Target: DUF3016 domain-containing protein from Thalassotalea euphylliae

Target sequence: MKQTTSVVITALISSTLSFSSLASSSSALSPATNKVEINWTNAEHYRDLRSTTETKQATQRRFFKEMGEYLNHLSTQLPDGYKLALEVTQVDLAGRIRFVNGQQVRIVKDIDYPNMAFSYRLTAPNGQLIKAETAQVKGKRFLLGAQHQPHKLKPFAYEKKMIEAWFDKHIVPQI

Starting minibinder sequence: QYISIEEFAALVGKLVRKRYGDDYMIEVFVRVLGYPDYVSLGSKVLVRIYKRTSDGEFKLIREIPNATPDEVLSELLKEQ

Co-folded model of the target and the binder:
């Protein structure tokens, strides 16, 4: 009921998709590799994708850019012509934001692991489907990596390490 | 002996806000030992303080690793 009218109206060029949502997904793709395509669907329903210092929408744009660039970086391991397409349906950042005495602090307990849910398709250069699955990826041991690189933390490092581990386990062996 | 993780985070946040203002991101890392909302006073924690400097970047400006809750608070008080 809620999603149909805004998608139809705002997608004058694309009648089935929200143009602004598609534009955000497209901006996450690196032109240099162009082997990865990510569709962030229903992002307003993601469990935890926000920060203490900016709007929820600004955090989402930043996350989509950073994760898209990181996945494009990982995709340099793919041979020419391979394509990896993701449809992301859930994002839950490591830790939790707590409101304590009028301040927001992100508290990162070792039990508050990052997680993402998505479906993906890996295709060969001729378009042959190599692998397609639904994934629920959980970075349950995420603080082990953080303890080794405390001074070089990039944005969303725990989520990036989680996705790298998934890529190394489930994509790399297929190529 | 234990301290509430939220009480500890609140004390850290207050000290950081007093020294650095509101434009900072704070992370408090704790290992849970059977009580999910508490940290042992003898346990080591990690606190990181970041300043947002550009779109998509956070610069680490302060890190207090391998410290008990009291040691973290002492470190933040010394910077006054």
């Amino acid at each position: 009921m809620k999603q149909t009218t805004s998608v139809v109206i705002t997608a004058l060029i694309s009648s089935t998709l929200s143009f602004s949502s598609l534009a955000s997904s497209s901006s996450a793709l690196s032109p240099a590799t162009n082997k990865v395509e990510i569709n962030w669907t229903n992002a307003e329903h993601y469990r935890d994708l926000r920060s203490t210092t900016e709007t929820k929408q600004a955090t989402q744009r930043r996350f989509f850019k950073e994760m898209g660039e990181y996945l494009n970086h990982l995709s340099t391991q793919l041979p020419d012509g391979y394509k990896l397409a993701l449809e992301v349906t859930q994002v839950d950042l490591a830790g939790r934001i707590r409101f304590v005495n009028g301040q927001q602090v992100r508290i990162v307990k070792d039990i508050d692991y990052p997680n993402m849910a998505f479906s993906y398709r890996l295709t060969a250069p001729n378009g042959q489907l190599i692998k397609a699955e639904t994934a629920q990826v959980k970075g349950k041991r995420f603080l082990l990596g953080a303890q080794h690189q405390p001074h070089k933390l990039k944005p969303f490092a725990y989520e990036k390490k989680m996705i790298e581990a998934w890529f190394d386990k489930h994509i790399v062996p297929q190529i | 002996q234990y301290i509430s993780i939220e009480e500890f985070a609140a004390l850290v946040g207050k000290l950081v806000r007093k020294r650095y203002g509101d434009d900072y991101m704070i992370e408090v890392f704790v290992r849970v030992l059977g009580y999910p909302d508490y940290v042992s006073l003898g346990s080591k924690v990690l606190v990181r303080i970041y300043k947002r400097t550009s779109d998509g970047e956070f610069k680490l400006i302060r890190e207090i690793p391998n410290a008990t809750p009291d040691e973290v608070l002492s470190e933040l008080l010394k910077e006054q």

All structures here were predicted, and every binding outcome was computed from them rather than measured.

## Variant 1: V30->T

With V30->T in the starting binder's second strand, predicted affinity fell sharply. V30 had formed backbone hydrogen bonds with target V108 and D110 and rested against K109, whereas the variant could not be placed reliably. Threonine is close to valine in shape, so the added polarity was the likely problem. The starting design remained the running best.

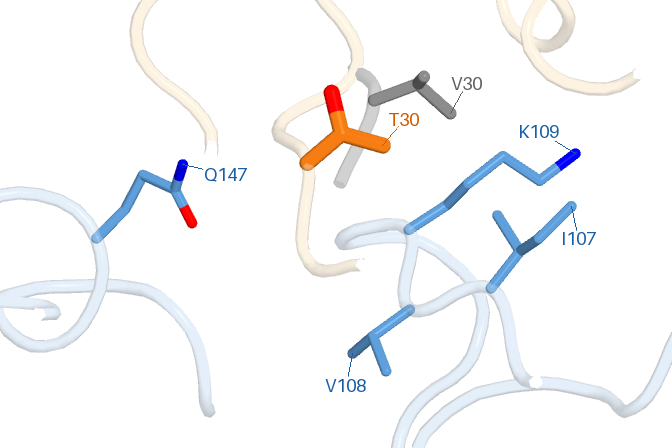
Binder V30->T, with the old side chain in gray, the new one in orange, and target I107, V108, K109 and Q147 in blue. These views use one predicted model apiece and draw its polar contacts as dashes; only those that persist from model to model count as bonds in the text.

## Variant 2: A10->L and I26->F

Combining A10->L in the first helix with I26->F in the second strand gave a poorer predicted binder. A10 had only grazed target V100, N101 and Q103, while I26 had leaned on V105 and paired with the backbone of R106. No dependable binding mode emerged. Either larger side chain could have crowded the interface.

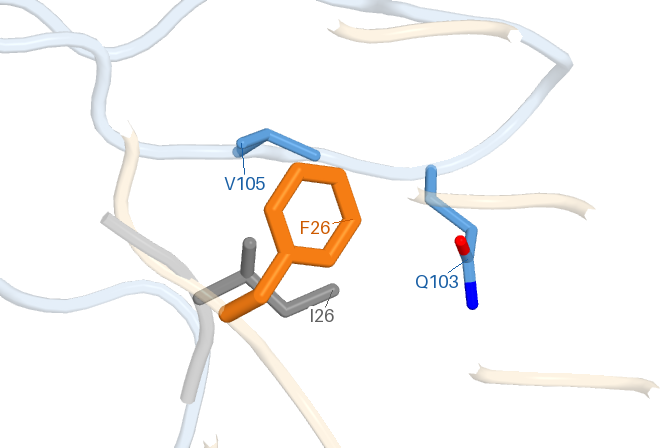
Binder I26->F beside target Q103 and V105.

## Variant 3: V30->K and E63->A

The modelled interface deteriorated badly with V30->K and E63->A. V30 had lain along target V108 to D110, and E63, in the fifth strand, had touched target P150. The variant's position was uncertain. A lysine beside target K109 may have been repelled, although the alanine could also have contributed.

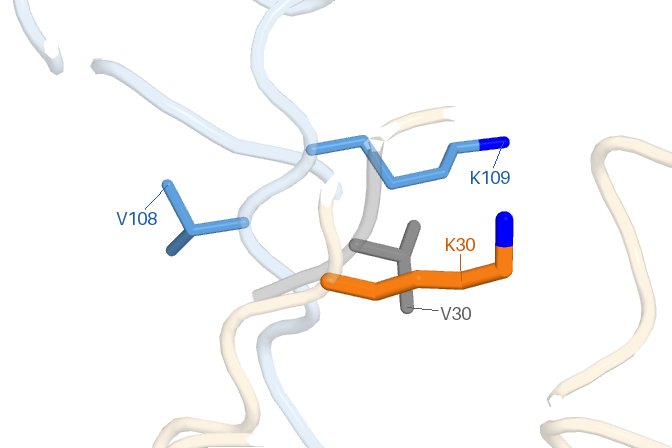
Binder V30->K with target V108 and K109.

## Variant 4: A9->D and A10->L

The neighbouring helix substitutions A9->D and A10->L were expected to hurt binding severely. A9 had nestled against target V105 and I107, with A10 at the fringe of the interface, and no convincing complex was obtained after the change. Aspartate is costly to bury among hydrophobic side chains, which may explain why this pair fared worse than the earlier one containing L10.

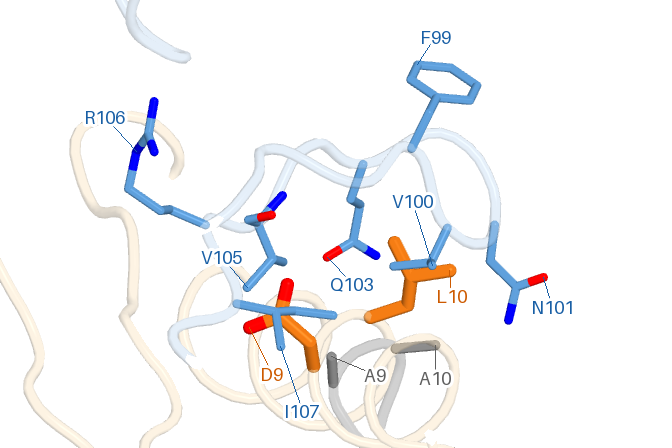
Binder A9->D and A10->L, overlaid on the earlier pose, near target residues including V100, V105 and I107.

## Variant 5: F29->Y and V32->G

Predicted affinity fell when F29->Y was paired with V32->G. On the second strand, F29 had sat against target V108, L143 and Y158. In the following loop, V32 had contacted target K109 and I111, with its backbone bonded to D110. The new contacts were unresolved, but either a hydroxyl in a hydrophobic patch or a looser loop lacking the valine could account for the loss.

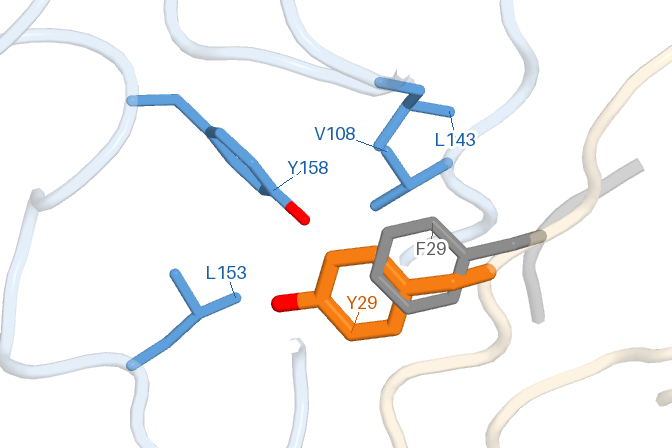
Binder F29->Y among target V108, L143, L153 and Y158.

## Variant 6: A9->V and R48->K

The variant carrying A9->V and R48->K was a poorer predicted binder than the starting design. A9 had fitted against target V105 and I107, and R48, in the fourth strand, had hydrogen-bonded to target Y158. The variant found no clear placement. Valine may have been too bulky, or the shorter lysine may have missed the hydrogen bond.

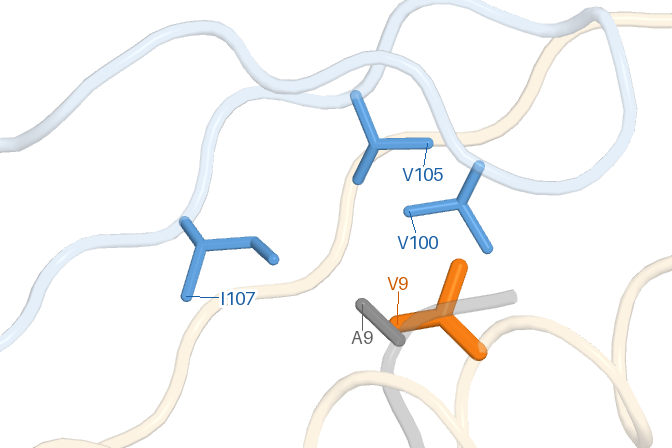
Binder A9->V near target V100, V105 and I107.

## Variant 7: R52->I

With R52->I in the fourth strand, predicted affinity rose. R52 had hydrogen-bonded to target T53, including its backbone, whereas I52 made no consistent contact with the target. The binder shifted, and its I5 and F29 lost their packing against target K109 and Y158, respectively. These losses did not explain the gain. The variant became the running best, and I52 was carried forward.

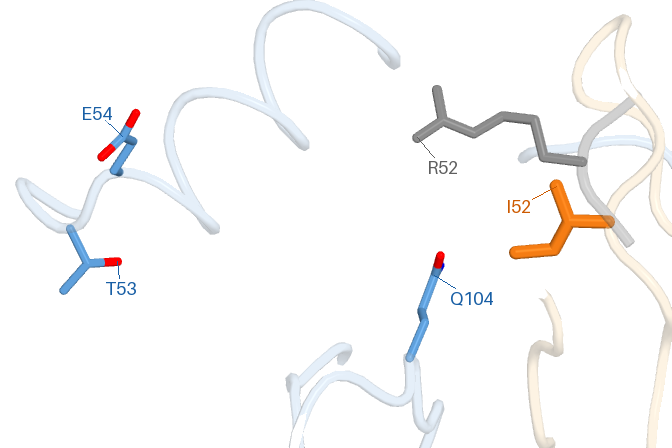
Binder R52->I with target T53, E54 and Q104.

## Variant 8: V30->N

Introducing V30->N into the new running best made it a much poorer predicted binder. V30 had retained its backbone pairing with target V108 and D110, but the asparagine variant had no trustworthy orientation. Together with the threonine and lysine results, this suggested that the strand needed a nonpolar side chain here, even though its hydrogen bonds came from the backbone.

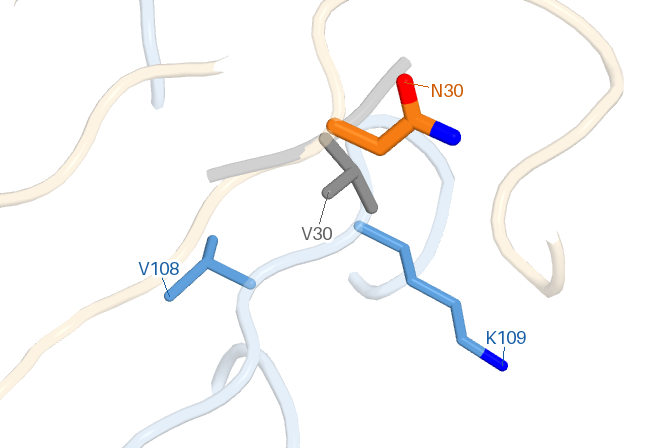
Binder V30->N, superimposed on the earlier pose, beside target V108 and K109.

## Variant 9: I26->K and P36->F

Together, I26->K and P36->F caused a steep fall in predicted affinity. I26 had paired with the backbone of target Q104 and R106 and lain against V105, while the backbone of loop residue P36 had bonded to target K109. The resulting complex was uncertain. Lysine put a charge at a hydrophobic contact, and removing proline may have reshaped the loop, so either could have been responsible.

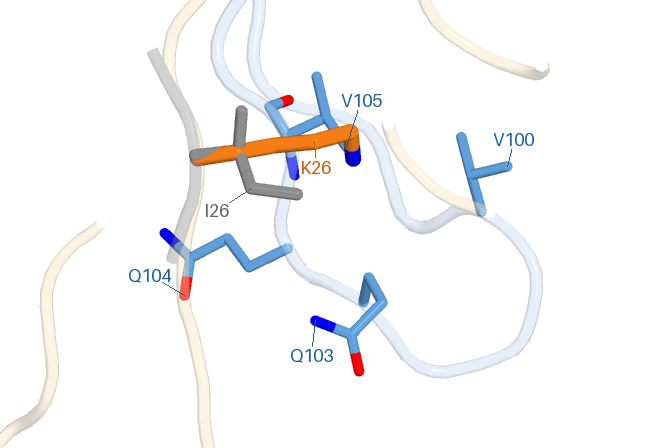
Binder I26->K, overlaid on the earlier pose, with target V100, Q103, Q104 and V105.

## Variant 10: A9->L

On its own, A9->L was expected to hurt binding greatly. A9 had sat against target I107, and with leucine there the binder could no longer be positioned with confidence. Since leucine is also hydrophobic and suits helices, size was the likely cause. A tight space would also fit the losses in the variants containing valine or aspartate here.

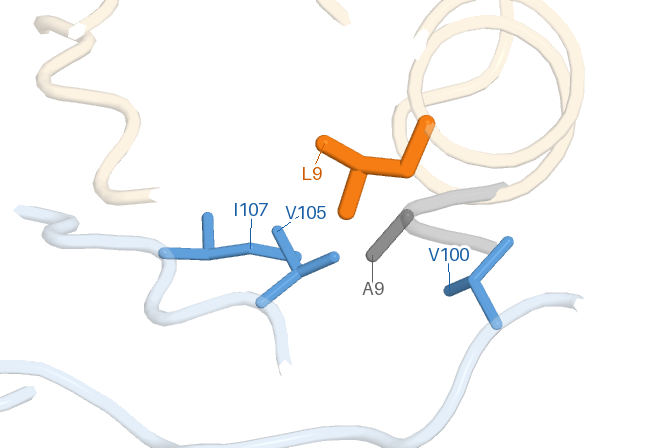
Binder A9->L beside target V100, V105 and I107.

## Variant 11: E27->D and V32->E

After E27->D and V32->E, the modelled interface deteriorated markedly. E27, in the second strand, had formed a salt bridge with target R106, and V32 had rested on target K109 and I111 while bonding to D110 through its backbone. No reliable arrangement replaced these contacts. The shorter aspartate may have fallen short of R106, or glutamate may have suited the I111 surface poorly.

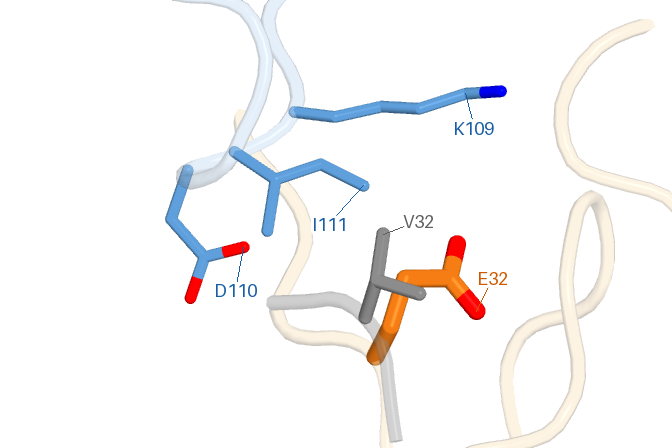
Binder V32->E, placed on the earlier pose, with target K109, D110 and I111.

## Variant 12: R31->K and F58->M

Pairing R31->K with F58->M produced a poorer predicted binder. In the loop, K31 lay against target D110 just as R31 had. In the fifth strand, F58 had paired with the backbone of target L153 and contacted L153 and P155, whereas M58 touched R62 and P155. The binder shifted, and its F29 regained contact with target Y158. Losing L153 was a plausible cause, though neither substitution was tested alone.

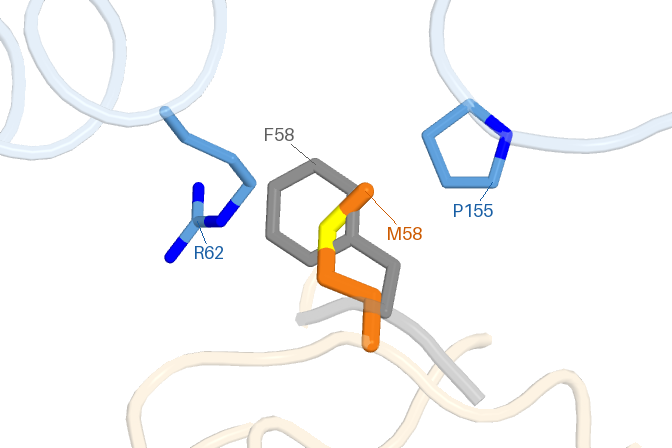
Binder F58->M, with the old binder overlaid on the new pose, near target R62 and P155.

## Variant 13: Y24->I and V30->T

Predicted affinity fell far below that of the running best with Y24->I and V30->T. Both second-strand positions had made backbone hydrogen bonds, Y24 to target Q103 and V30 to target V108 and D110. The variant's binding mode was unresolved. V30->T alone had been very damaging in the starting design, so it may have been sufficient here too.

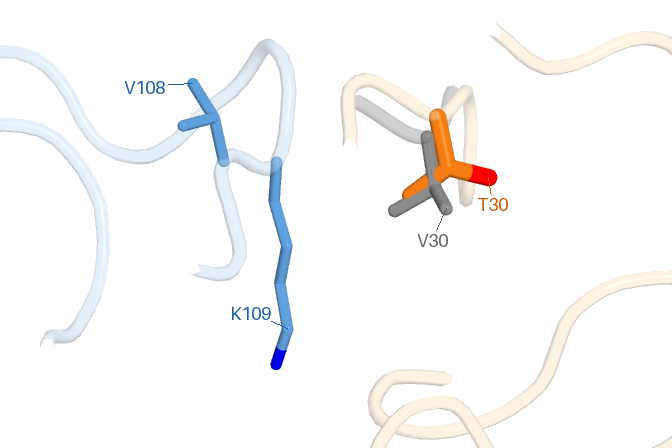
Binder V30->T, superimposed on the earlier pose, next to target V108 and K109.

## Variant 14: R17->Q

The helix substitution R17->Q left predicted affinity essentially unchanged. R17 had touched target N101 and hydrogen-bonded to its backbone, while Q17 rested against Q103 instead. The binder moved, and its E57 gained packing against target K154. The exchanged contacts may have roughly balanced, and the running best kept R17.

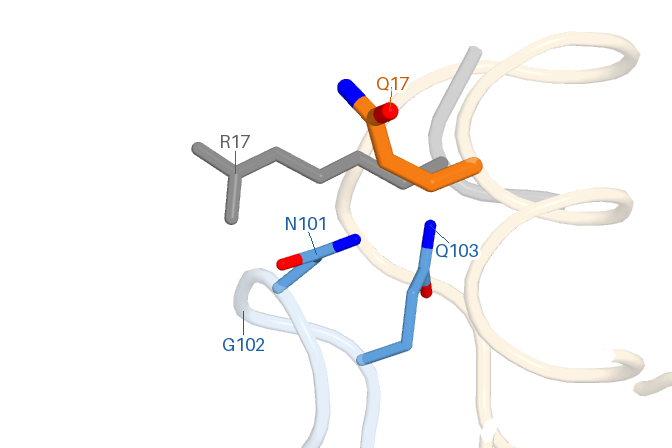
Binder R17->Q near target N101, G102 and Q103.

## Variant 15: V16->D and P36->N

A far poorer predicted binder resulted from V16->D and P36->N. V16, in the first helix, had only brushed target Q103, and the P36 backbone had bonded to target K109. The variant had no well-defined placement. Aspartate may have disturbed the binder's own fold, or the loop may have depended on proline's rigidity, consistent with the earlier variant containing F36.

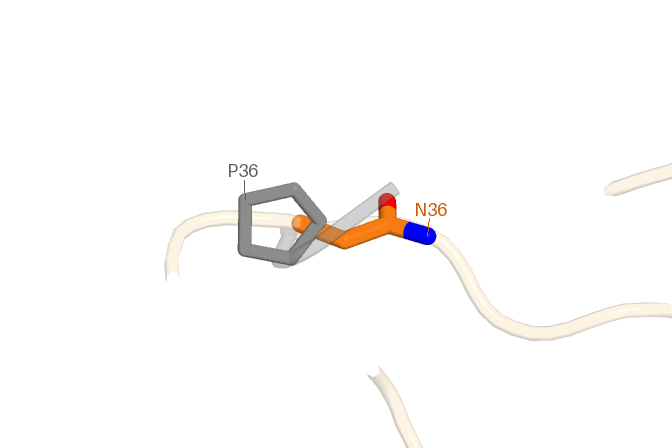
Binder P36->N, overlaid on the earlier pose, with no target residue close enough to be drawn.

## Variant 16: A10->D and Y24->F

The modelled interface improved with A10->D and Y24->F. Where A10 had scarcely reached target V100, D10 packed against it and formed a salt bridge with target R98. Y24 had made a backbone hydrogen bond to target Q103, whereas F24 only skimmed Q103 and Q104. The new charge pair offered a plausible explanation, but the effects were not separated. Both substitutions joined I52 in the running best.

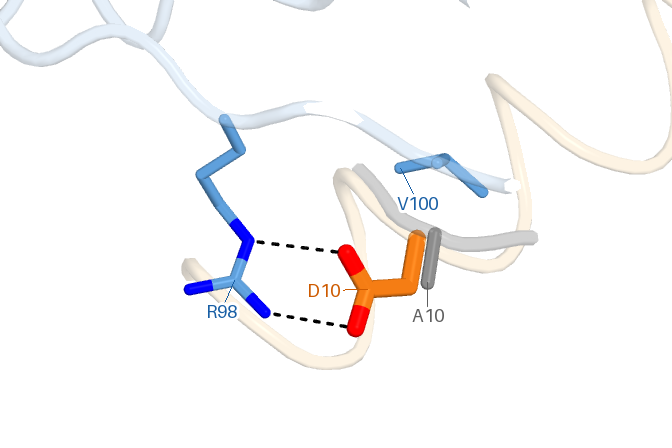
Binder A10->D with target R98 and V100.

## Variant 17: E27->M and L46->K

With E27->M and L46->K, predicted affinity rose substantially. E27 had been hydrogen-bonded to target Y158 in the running best, whereas M27 lay against R106 and P155. In the fourth strand, L46 had made no lasting target contact, and K46 only grazed target H148.

Binder M25 and Y50 also gained packing against target P155, and Y50 hydrogen-bonded to the backbone of target L153. In exchange, binder R17 lost its packing on N101, E57 its salt bridge with K154, and F58 its backbone pairing with L153. Flexible, nonpolar methionine may have helped a hydrophobic cluster form around target P155, although a contribution from K46 could not be excluded. Both substitutions were kept.

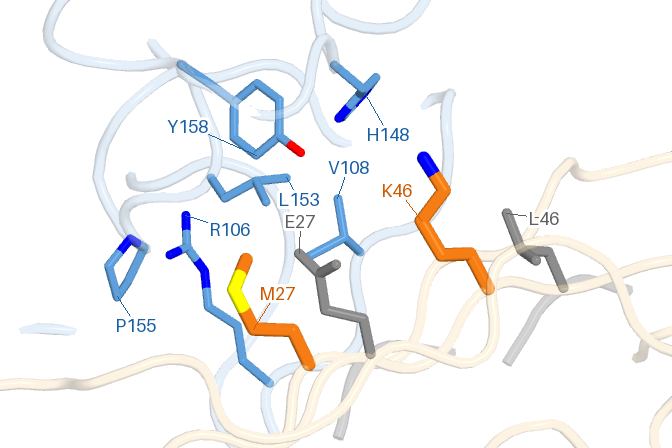
Binder E27->M and L46->K with target R106, V108, H148, L153, P155 and Y158.

## Overall design and target preferences

Variant 17 was the best design overall and a far better predicted binder than the start, carrying A10->D, Y24->F, E27->M, L46->K and R52->I.

Final sequence: QYISIEEFADLVGKLVRKRYGDDFMIMVFVRVLGYPDYVSLGSKVKVRIYKITSDGEFKLIREIPNATPDEVLSELLKEQ

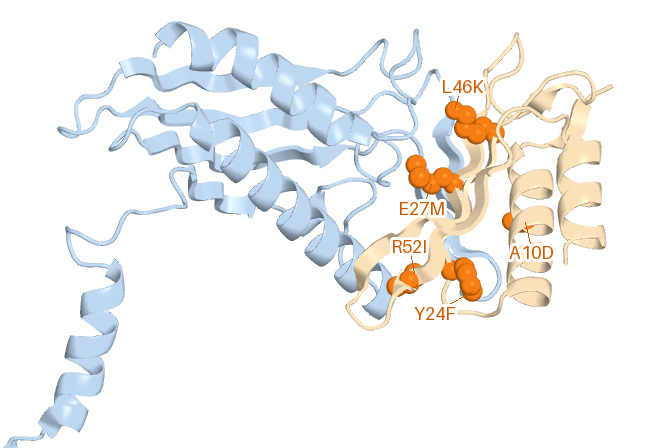
The whole final complex, with the target in pale blue, the binder in pale orange and the side chains that differ from the start as orange spheres.

The predictions favored a binder strand whose I26, V28 and V30 paired with the target backbone from Q104 to D110. Hydrophobic side chains accompanied it: binder I26 against target V105, F29 against V108, L143 and Y158, and V32 against K109 and I111. Single substitutions gave the clearest support to a nonpolar valine at binder position 30 and a small alanine at position 9, facing target I107.

Around this core, the favored design matched target R98 with binder E6 and D10, and target K109 with binder D37. It also surrounded target P155 with the binder's nonpolar or aromatic M25, M27, Y50 and F58. Isoleucine was preferred to arginine at binder position 52, for reasons the contacts did not reveal.

The predictions argued for avoiding polarity at binder position 30 and bulk at 9. Less firmly, because the evidence came from paired substitutions, they disfavored charges at 16, 26 and 32 and replacement of F29, P36 or F58.